# Tuning an antibody Fv against an MmcQ/YjbR family protein

The target is an MmcQ/YjbR family DNA-binding protein from Myxococcota. Its binding site spans helices and neighboring loops, mixing nonpolar and charged side chains.

Target sequence: MRPVSTRDAAAVARLRTLCLALPEANERVSHGEPTWFAGKGRVFAMLDNHHHGSEHLSVWLPMPPDLQDTLVAADSTRFFRPPYVGSAGWIGVVLDRRPDWELIGKLLREAFVHVAGARLRAKLDRPSPT

Starting Fv: VH: EVQLVESGGGLVQPGRSLRLSCAASGFTGYIQYAHWARQVPGKGLEWVSGILEILDKIEYADSVKGRFAMSRDNAKNSLYLEMNSLRTEDTALYYCAKYYGFTRGDSLYIKEVWGQGTTVTVSS VL: DIQMTQSPSSLSASVGDRVTITCRASQSIKSQLSWYQQKPGKAPKLLINSASTLQSGVPPWFSGSGSGTDFTLTISSLQPEDFATYYCQQRFTNRWTFGQGTKVEIK

The predicted pose of the binder on its target:
């Protein structure tokens, strides 16, 4: 992972905590960046620490086909179309402009459900005891 | 199988209020967009209000903005439309619909489910 | 609001005919357009999302095309069960507005 500012390091730590709280989530480095996987399955989140000339610290999330443009149109200050995977419907979420961590947690859950197999989804779809 | 059931329609006088409910049964996976639409008999569909679930961002058609309020109760798997200051032109069949994505094997799918509708009649 | 204008408002056709319905958006919606079928007394049924992606169970004689502002629903060989009203809907914004509909009637 590339060096990060103190402020960005806190955002990355918070993101990691939220990602690893999901069922059987695990972290690997992919293309020089922390990347989170749903069990042995697909990627549900990928950090971008200015790796691709981006002006922002961001996390890239897979989304269902109808949501990328809808989210960007609803809030272009928080959402953008990332390079490379944007054509596959992924969305970028800005992390270095007062991120809304409750929202980011919900987005991570949605991305996880989008790529997870039925077994892992069932662990997440059950009502929380709290 | 997901099913949606609308309820709460009826006959009311202009200026009164009604609360529509949309109860989902079956596994919904995750809900990404939900909306209310209405249809005057013999006329086209009109989008009334929608919620982009992940942002809790609700929008309304201009014809109902300020009078209608959409809400949800995730614990009850239910969607609501509070209709205030009702007018005769609000008379219609009201549908709820939910759009969601899910995975099956390695394939990604979307599904959209509509209820049967509930009739609202606003008449003196 | 993004206004969605369908053409024609109605048409008459015979079984086996090729039917074309158009939908024009007041501004670019990229490919964020859905097509619905509605039969009398029934809720609308989603046929196509993202301009061209057929929903599961939709017959293969339905197709969608277009991007930007101009979109087309094509029924390549009209069947008896396809007489219905068809609606487009934009999904580019979080205000999922409909076109006014196109009624396809038996000739």
């Amino acid at each position: 992972m590339r060096p990060v500012s103190t402020r960005d390091a806190a955002a990355v730590a918070r993101l990691r905590t939220l990602c690893l709280a999901l069922p059987e989530a695990n972290e690997r480095v992919s293309h020089g960046e922390p990347t989170w996987f749903a069990g042995k399955g697909r990627v549900f989140a990928m950090l971008d620490n200015h790796h691709h000339g981006s002006e922002h610290l961001s996390v890239w999330l897979p989304m269902p086909p109808d949501l990328q443009d809808t989210l960007v149109a609803a809030d272009s200050t928080r959402f953008f179309r990332p390079p490379y995977v944007g054509s596959a419907g992924w969305i970028g979420v800005v992390l270095d402009r007062r991120p809304d961590w409750e929202l980011i947690g919900k987005l991570l859950r949605e991305a996880f459900v989008h790529v997870a197999g039925a077994r892992l989804r069932a662990k997440l779809d059950r009502p929380s005891p709290t | 199988e997901v099913q949606l059931v609308e309820s709460g329609g009826g006959l009311v006088q202009p200026g009164r209020s009604l609360r529509l409910s949309c109860a989902a049964s079956g596994f919904t996976g995750y809900i990404q967009y939900a909306h209310w639409a209405r249809q005057v008999p013999g006329k086209g569909l009109e989008w009334v209000s929608g919620i982009l679930e992940i942002l809790d961002k609700i929008e309304y058609a201009d014809s109902v903005k300020g009078r209608f309020a959409m809400s949800r109760d995730n614990a009850k798997n239910s969607l609501y439309l509070e209709m205030n200051s009702l007018r005769t032109e609000d008379t219609a069949l009201y549908y709820c619909a939910k759009y969601y994505g899910f995975t099956r094997g390695d394939s990604l799918y979307i599904k959209e489910v509509w209820g049967q509708g509930t009739t609202v009649t606003v008449s003196s | 609001d993004i206004q969605m204008t369908q053409s024609p408002s109605s048409l008459s056709a015979s079984v086996g005919d090729r039917v074309t319905i158009t939908c024009r958006a007041s501004q670019s919606i990229k490919s964020q357009l859905s097509w619905y079928q509605q039969k009398p007394g029934k809720a609308p049924k989603l046929l196509i999302n993202s301009a061209s992606t057929l929903q599961s169970g939709v017959p293969p004689w339905f197709s969608g095309s277009g991007s930007g502002t101009d979109f087309t629903l094509t029924i390549s060989s009209l069947q008896p069960e396809d007489f219905a009203t068809y609606y487009c809907q934009q999904r580019f914004t979080n205000r999922w507005t409909f076109g006014q509909g196109t009624k396809v009637e038996i000739k």

Every structure and effect on binding here comes from computation, not experiment. Binder residues are marked HC (heavy chain) or LC (light chain), and unmarked residues belong to the target. Numbering is sequential along each chain.

## The heavy-chain loops and their neighbors

What happens with HC I54F/HC Y99F/LC R91Y? HC Ile54 rests against Leu103, Lys106 and Leu107. HC Tyr99 hydrogen-bonds to Asp66, while LC Arg91 forms a salt bridge with Asp66 and a backbone hydrogen bond to Thr70.

Result: The mutant is predicted to bind far worse, so the start remains the working design. No reliable pose emerges. Removing polar partners of Asp66 or crowding the leucines could be responsible.

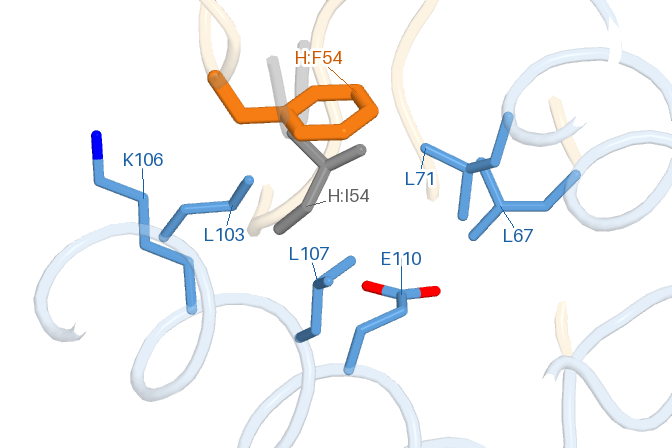
HC I54F near Leu103, Lys106 and Leu107, with the old side chain gray, the new one orange and target residues blue. Here and below, any dashes link polar atoms that lie close in one sampled model; the description keeps to bonds found in a majority of the models.

How does HC T103Y fare? In CDR-H3, HC Thr103 touches His114 and hydrogen-bonds to Arg121 and the Ala116 backbone.

Result: The swap is expected to enhance affinity and is kept. The tyrosine lies against Val113, His114 and Arg121 and hydrogen-bonds to His114. Its broad ring probably outweighs losses elsewhere, including the salt bridge from LC Arg91 to Asp66.

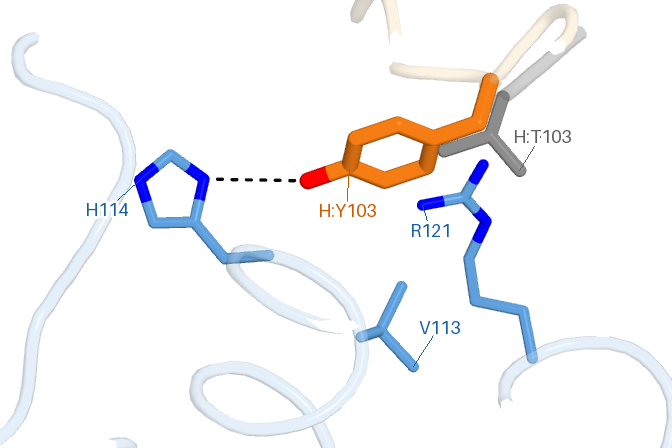
HC T103Y beside Val113, His114 and Arg121.

What about HC Y103L/D106Y? HC Tyr103 makes the contacts just described, and HC Asp106 grazes Gly117, Ala118 and Arg121.

Result: This pair scores far below the working design and is dropped. Its placement is uncertain, so losing the ring at HC 103 and adding bulk at HC 106 are both possible causes.

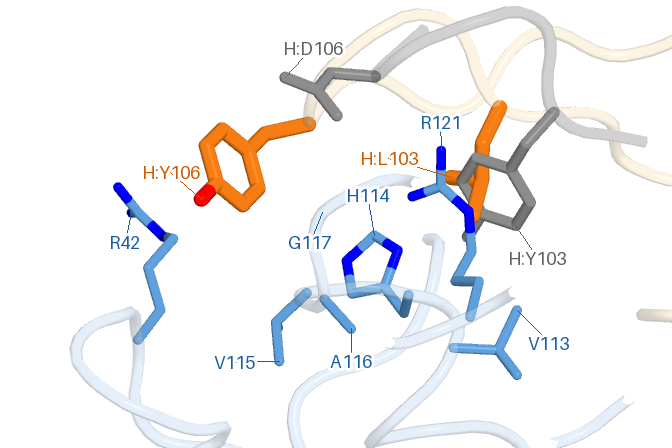
HC Y103L/D106Y with Val113, His114, Gly117 and Arg121.

What does HC I54D do? HC Ile54, in CDR-H2, currently leans on Lys106 and Leu107.

Result: The swap is predicted to be severely damaging and is discarded. There is no dependable pose, but a carboxylate would plausibly be costly to bury beside leucine, even with a lysine nearby.

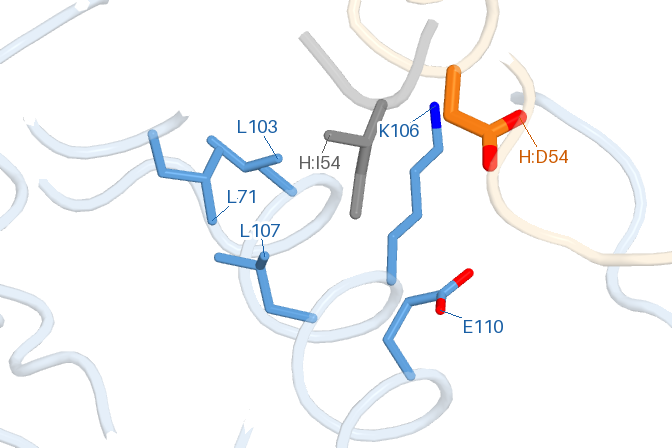
HC I54D near Leu103, Lys106, Leu107 and Glu110.

How does HC L52Y compare? HC Leu52, in the same loop, sits against Thr70.

Result: Predicted binding is worse, and leucine stays. Tyrosine still meets Thr70, but HC Leu55 loses Phe79 and Leu103, suggesting that the larger ring disturbs its neighbor's packing.

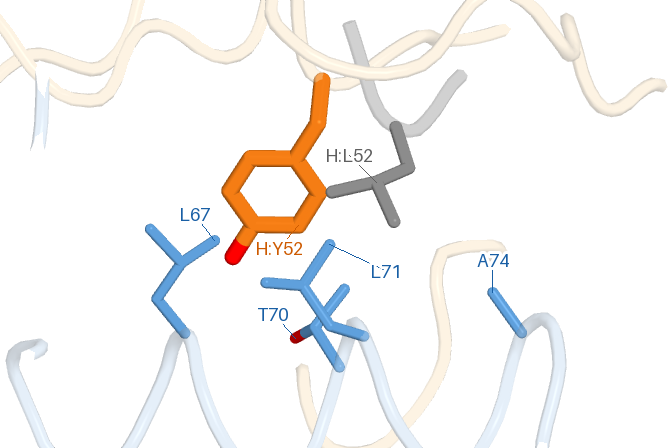
HC L52Y among Leu67, Thr70, Leu71 and Ala74.

## The CDR1 loops and CDR-H2

What follows from HC Y30R? In CDR-H1, HC Tyr30 touches Val113 and Arg126, hydrogen-bonding to the latter.

Result: The mutant scores about level with the working design and is not adopted. Arginine keeps Val113 and forms a salt bridge with Glu110, perhaps an even trade for the Arg126 contacts.

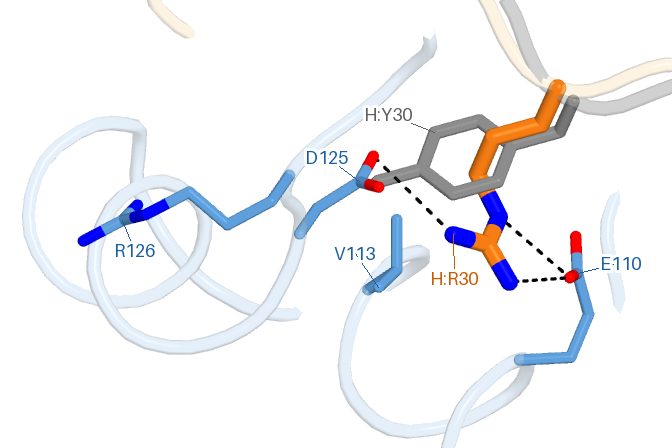
HC Y30R with Glu110, Val113 and Arg126.

And LC K30R? LC Lys30, in CDR-L1, makes a salt bridge with Asp69 close to the like-charged Arg81.

Result: Predicted to be advantageous, this swap joins the working design. Both charge relationships persist, and the LC Arg91 backbone regains its hydrogen bond to Thr70. Arginine's broader tip may seat the light chain more favorably.

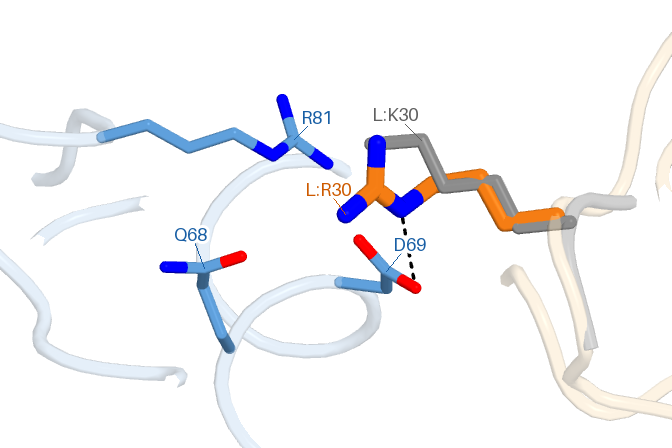
LC K30R beside Gln68, Asp69 and Arg81.

What is the effect of HC I54R, at the isoleucine that contacts Lys106 and Leu107?

Result: It is expected to reduce affinity sharply and is rejected. The complex cannot be modelled with confidence, though a long, positive side chain seems ill suited to a leucine flanked by lysine.

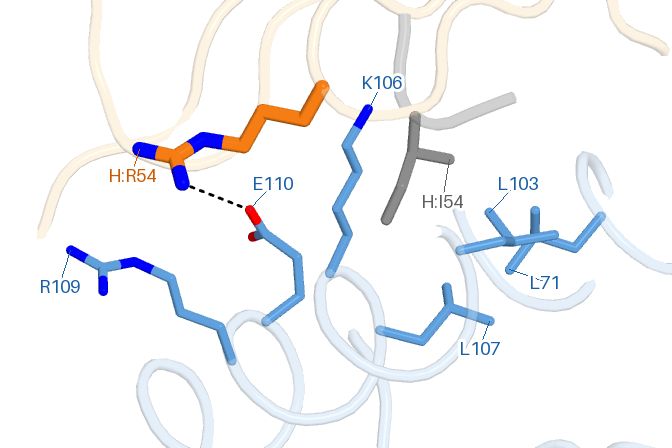
HC I54R near Lys106, Leu107, Arg109 and Glu110.

Where does HC Q32R rank? HC Gln32, in CDR-H1, now only brushes Pro64.

Result: It scores far below the working design, which keeps glutamine. No trustworthy pose explains why; there may be too little room for a large charged group.

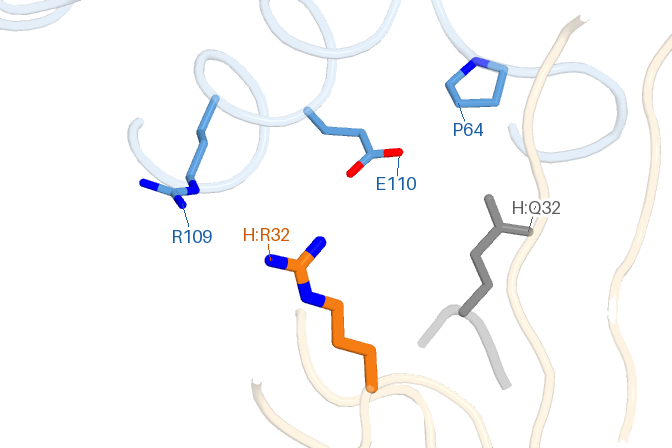
HC Q32R with Pro64, Arg109 and Glu110.

How does HC L52Y behave with LC Arg30 in place? HC Leu52 still contacts Thr70.

Result: The mutant is again predicted to bind worse and is set aside. Tyrosine retains Thr70 and HC Ile54 reaches Glu110, but HC Leu55 loses the same partners as before, and HC Lys57 loses its hydrogen bond to the Ala74 backbone. The repetition suggests that the ring displaces the loop.

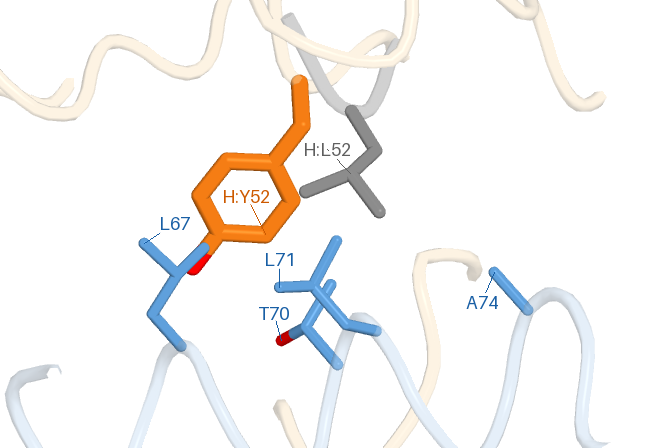
HC L52Y near Leu67, Thr70, Leu71 and Ala74.

What comes of HC Y30R/LC N94I? HC Tyr30 now rests on Val113 alone, while LC Asn94, in CDR-L3, skims Thr70 and Ala74.

Result: The pair is expected to enhance affinity, and both swaps are carried forward. Arginine retains Val113 and adds the Glu110 salt bridge, while isoleucine makes only glancing contact. This time there is no Arg126 bond to surrender, which may matter, but the gain cannot be assigned to either swap.

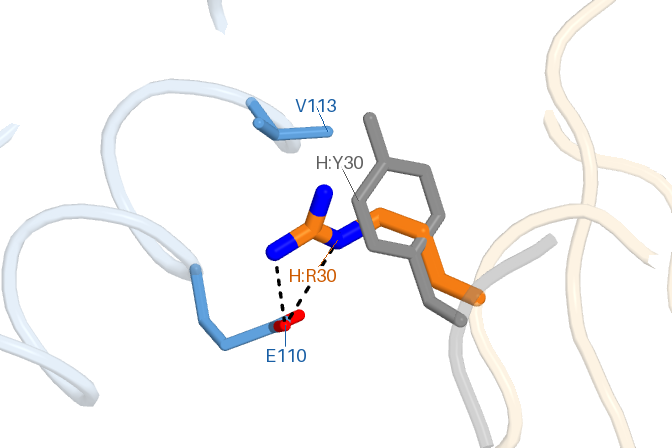
HC Y30R beside Glu110 and Val113.

What about HC I54S/LC I94T? HC Ile54 lies against Lys106 and Leu107, with a backbone hydrogen bond to Lys106. LC Ile94 lightly meets Thr70 and Ala74.

Result: The combination is predicted to be damaging, so neither swap is kept. Threonine settles against Ala73 and Ala74, but serine scarcely reaches the target, and HC Tyr103 loses its hydrogen bond to His114. Reduced nonpolar packing at HC 54 is a plausible cause.

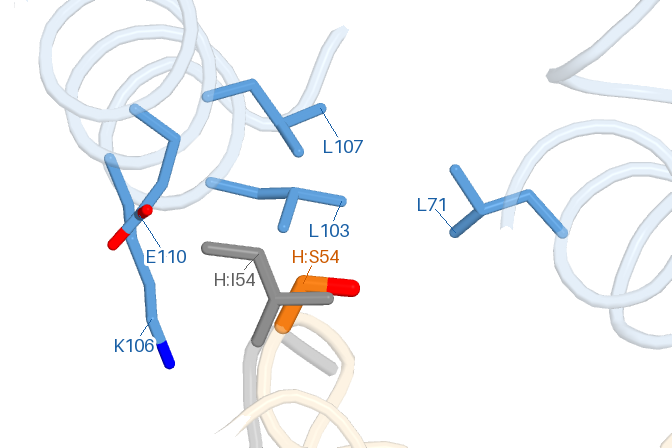
HC I54S with Leu103, Lys106 and Leu107.

## CDR-H3 and the surface around Pro64

How does HC Q32I/HC G101V/LC W96R fare? HC Gln32 grazes Pro64 and Pro65. Neither HC Gly101 in CDR-H3 nor LC Trp96 in CDR-L3 contacts the target consistently.

Result: This mutant scores above the working design and replaces it. Valine packs against Pro64, and HC Tyr99 regains its packing with Asp66. Isoleucine only brushes Pro64 and Leu67, as arginine does Thr70. Covering the nonpolar proline ring may help, although no swap is tested alone.

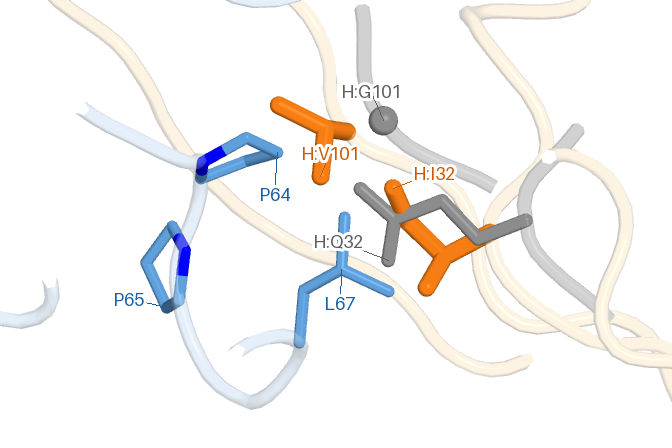
HC Q32I/G101V near Pro64, Pro65 and Leu67.

What does LC S50F/T93I do? LC Ser50, in CDR-L2, hydrogen-bonds to Asp66, and LC Thr93, in CDR-L3, skims Thr70 and Ala73.

Result: The pair is predicted to be tolerated, with no clear gain, and is not retained. Phenylalanine covers Pro65 and Asp66, while isoleucine stays peripheral. The added packing may offset the lost hydrogen bonds from LC Ser50 and LC Asn49 to Asp66.

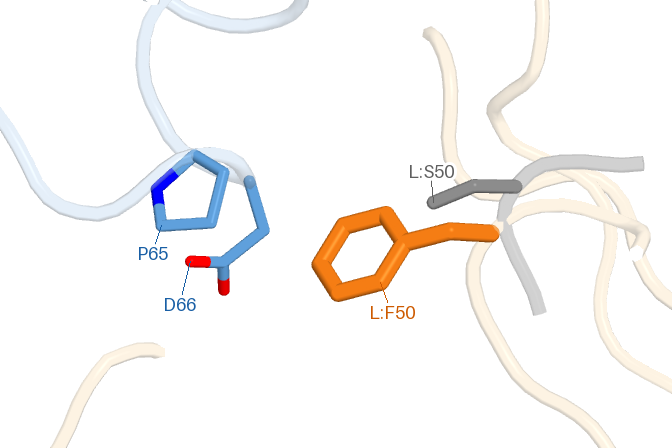
LC S50F beside Pro65 and Asp66.

What happens with HC I54P/Y103Q/D106T? HC Ile54 engages Lys106 and Leu107, HC Tyr103 spans Val113, His114 and Arg121, and HC Asp106 just reaches Gly117.

Result: Affinity is expected to fall steeply, and the working design stands. Proline, which lacks a backbone NH, makes only faint contacts, glutamine offers just a hydrogen bond to Arg121, and threonine grazes Arg42. HC Tyr99 also loses Asp66. Weakening several patches together probably explains the drop.

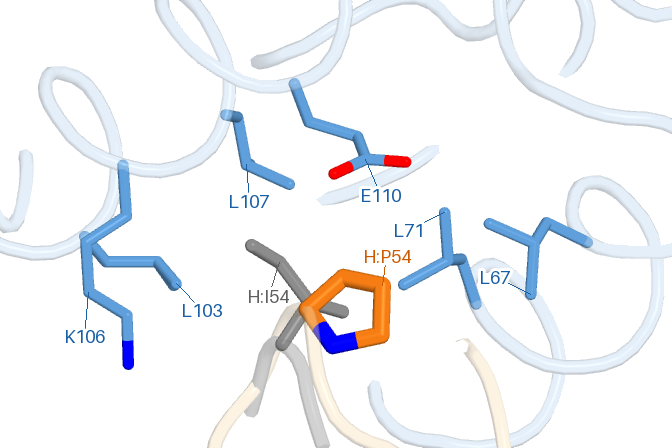
HC I54P among Leu67, Leu103, Lys106 and Leu107.

How does HC R104V/L108F/I110V compare? Within CDR-H3, HC Arg104 hardly meets Arg121, while HC Leu108 and HC Ile110 rest on Pro65.

Result: Predicted binding is essentially unchanged, and the swaps are left out. HC Val104 remains marginal, both Pro65 contacts survive, and phenylalanine also reaches His114. HC Gly105 gains a backbone hydrogen bond with Ala118. The contacts do not explain why these additions bring no benefit.

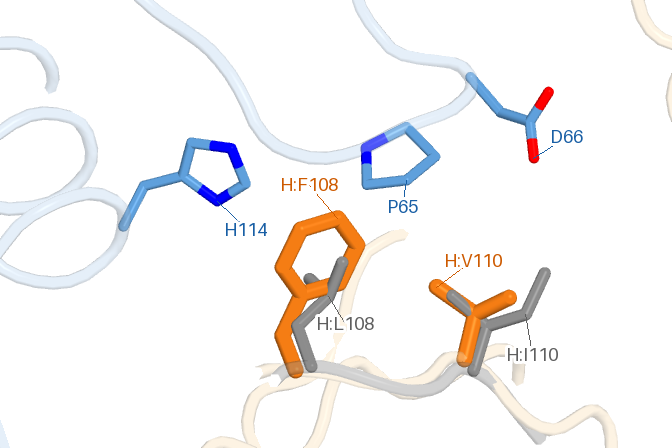
HC L108F/I110V with Pro65, Asp66 and His114.

## The whole interface

The best design overall carries HC Y30R/Q32I/G101V/T103Y and LC K30R/N94I/W96R. It is predicted to bind far better than the start, with a confidently modelled interface.

Final Fv: VH: EVQLVESGGGLVQPGRSLRLSCAASGFTGRIIYAHWARQVPGKGLEWVSGILEILDKIEYADSVKGRFAMSRDNAKNSLYLEMNSLRTEDTALYYCAKYYVFYRGDSLYIKEVWGQGTTVTVSS VL: DIQMTQSPSSLSASVGDRVTITCRASQSIRSQLSWYQQKPGKAPKLLINSASTLQSGVPPWFSGSGSGTDFTLTISSLQPEDFATYYCQQRFTIRRTFGQGTKVEIK

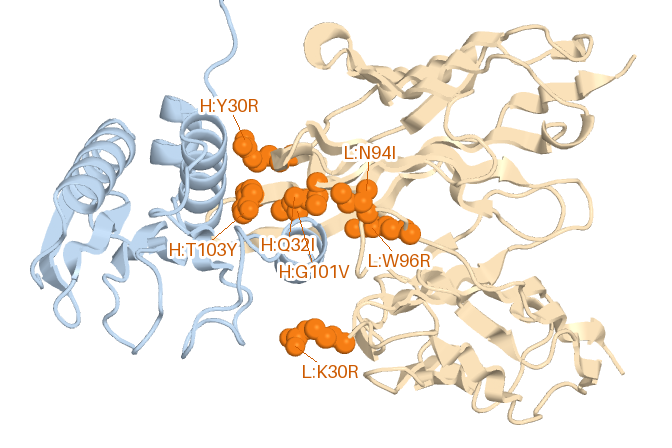
The final complex, with the target pale blue, the binder pale orange and side chains that differ from the start as orange spheres.

The predictions favor aliphatic side chains at HC 52, 54 and 55, covering the surface around Leu67, Leu71, Phe79, Leu103 and Leu107. They also favor tyrosine at HC 103 against Val113, His114 and Arg121. Nonpolar residues at HC 101, 108 and 110 appear to suit Pro64 and Pro65, though that evidence comes from combined swaps.

The target's acidic residues take positive or hydrogen-bonding partners in the models. Arginine is preferred to lysine at LC 30 beside Asp69, while HC Tyr99, LC Asn49 and LC Ser50 serve Asp66. HC Arg30 pairs with Glu110, although that swap is neutral when tested alone.

The predictions argue against either charge at HC 54, tyrosine at HC 52 and arginine at HC 32. Every mutant that replaces HC Ile54 or HC Tyr103 scores below its working design, so those side chains are best preserved.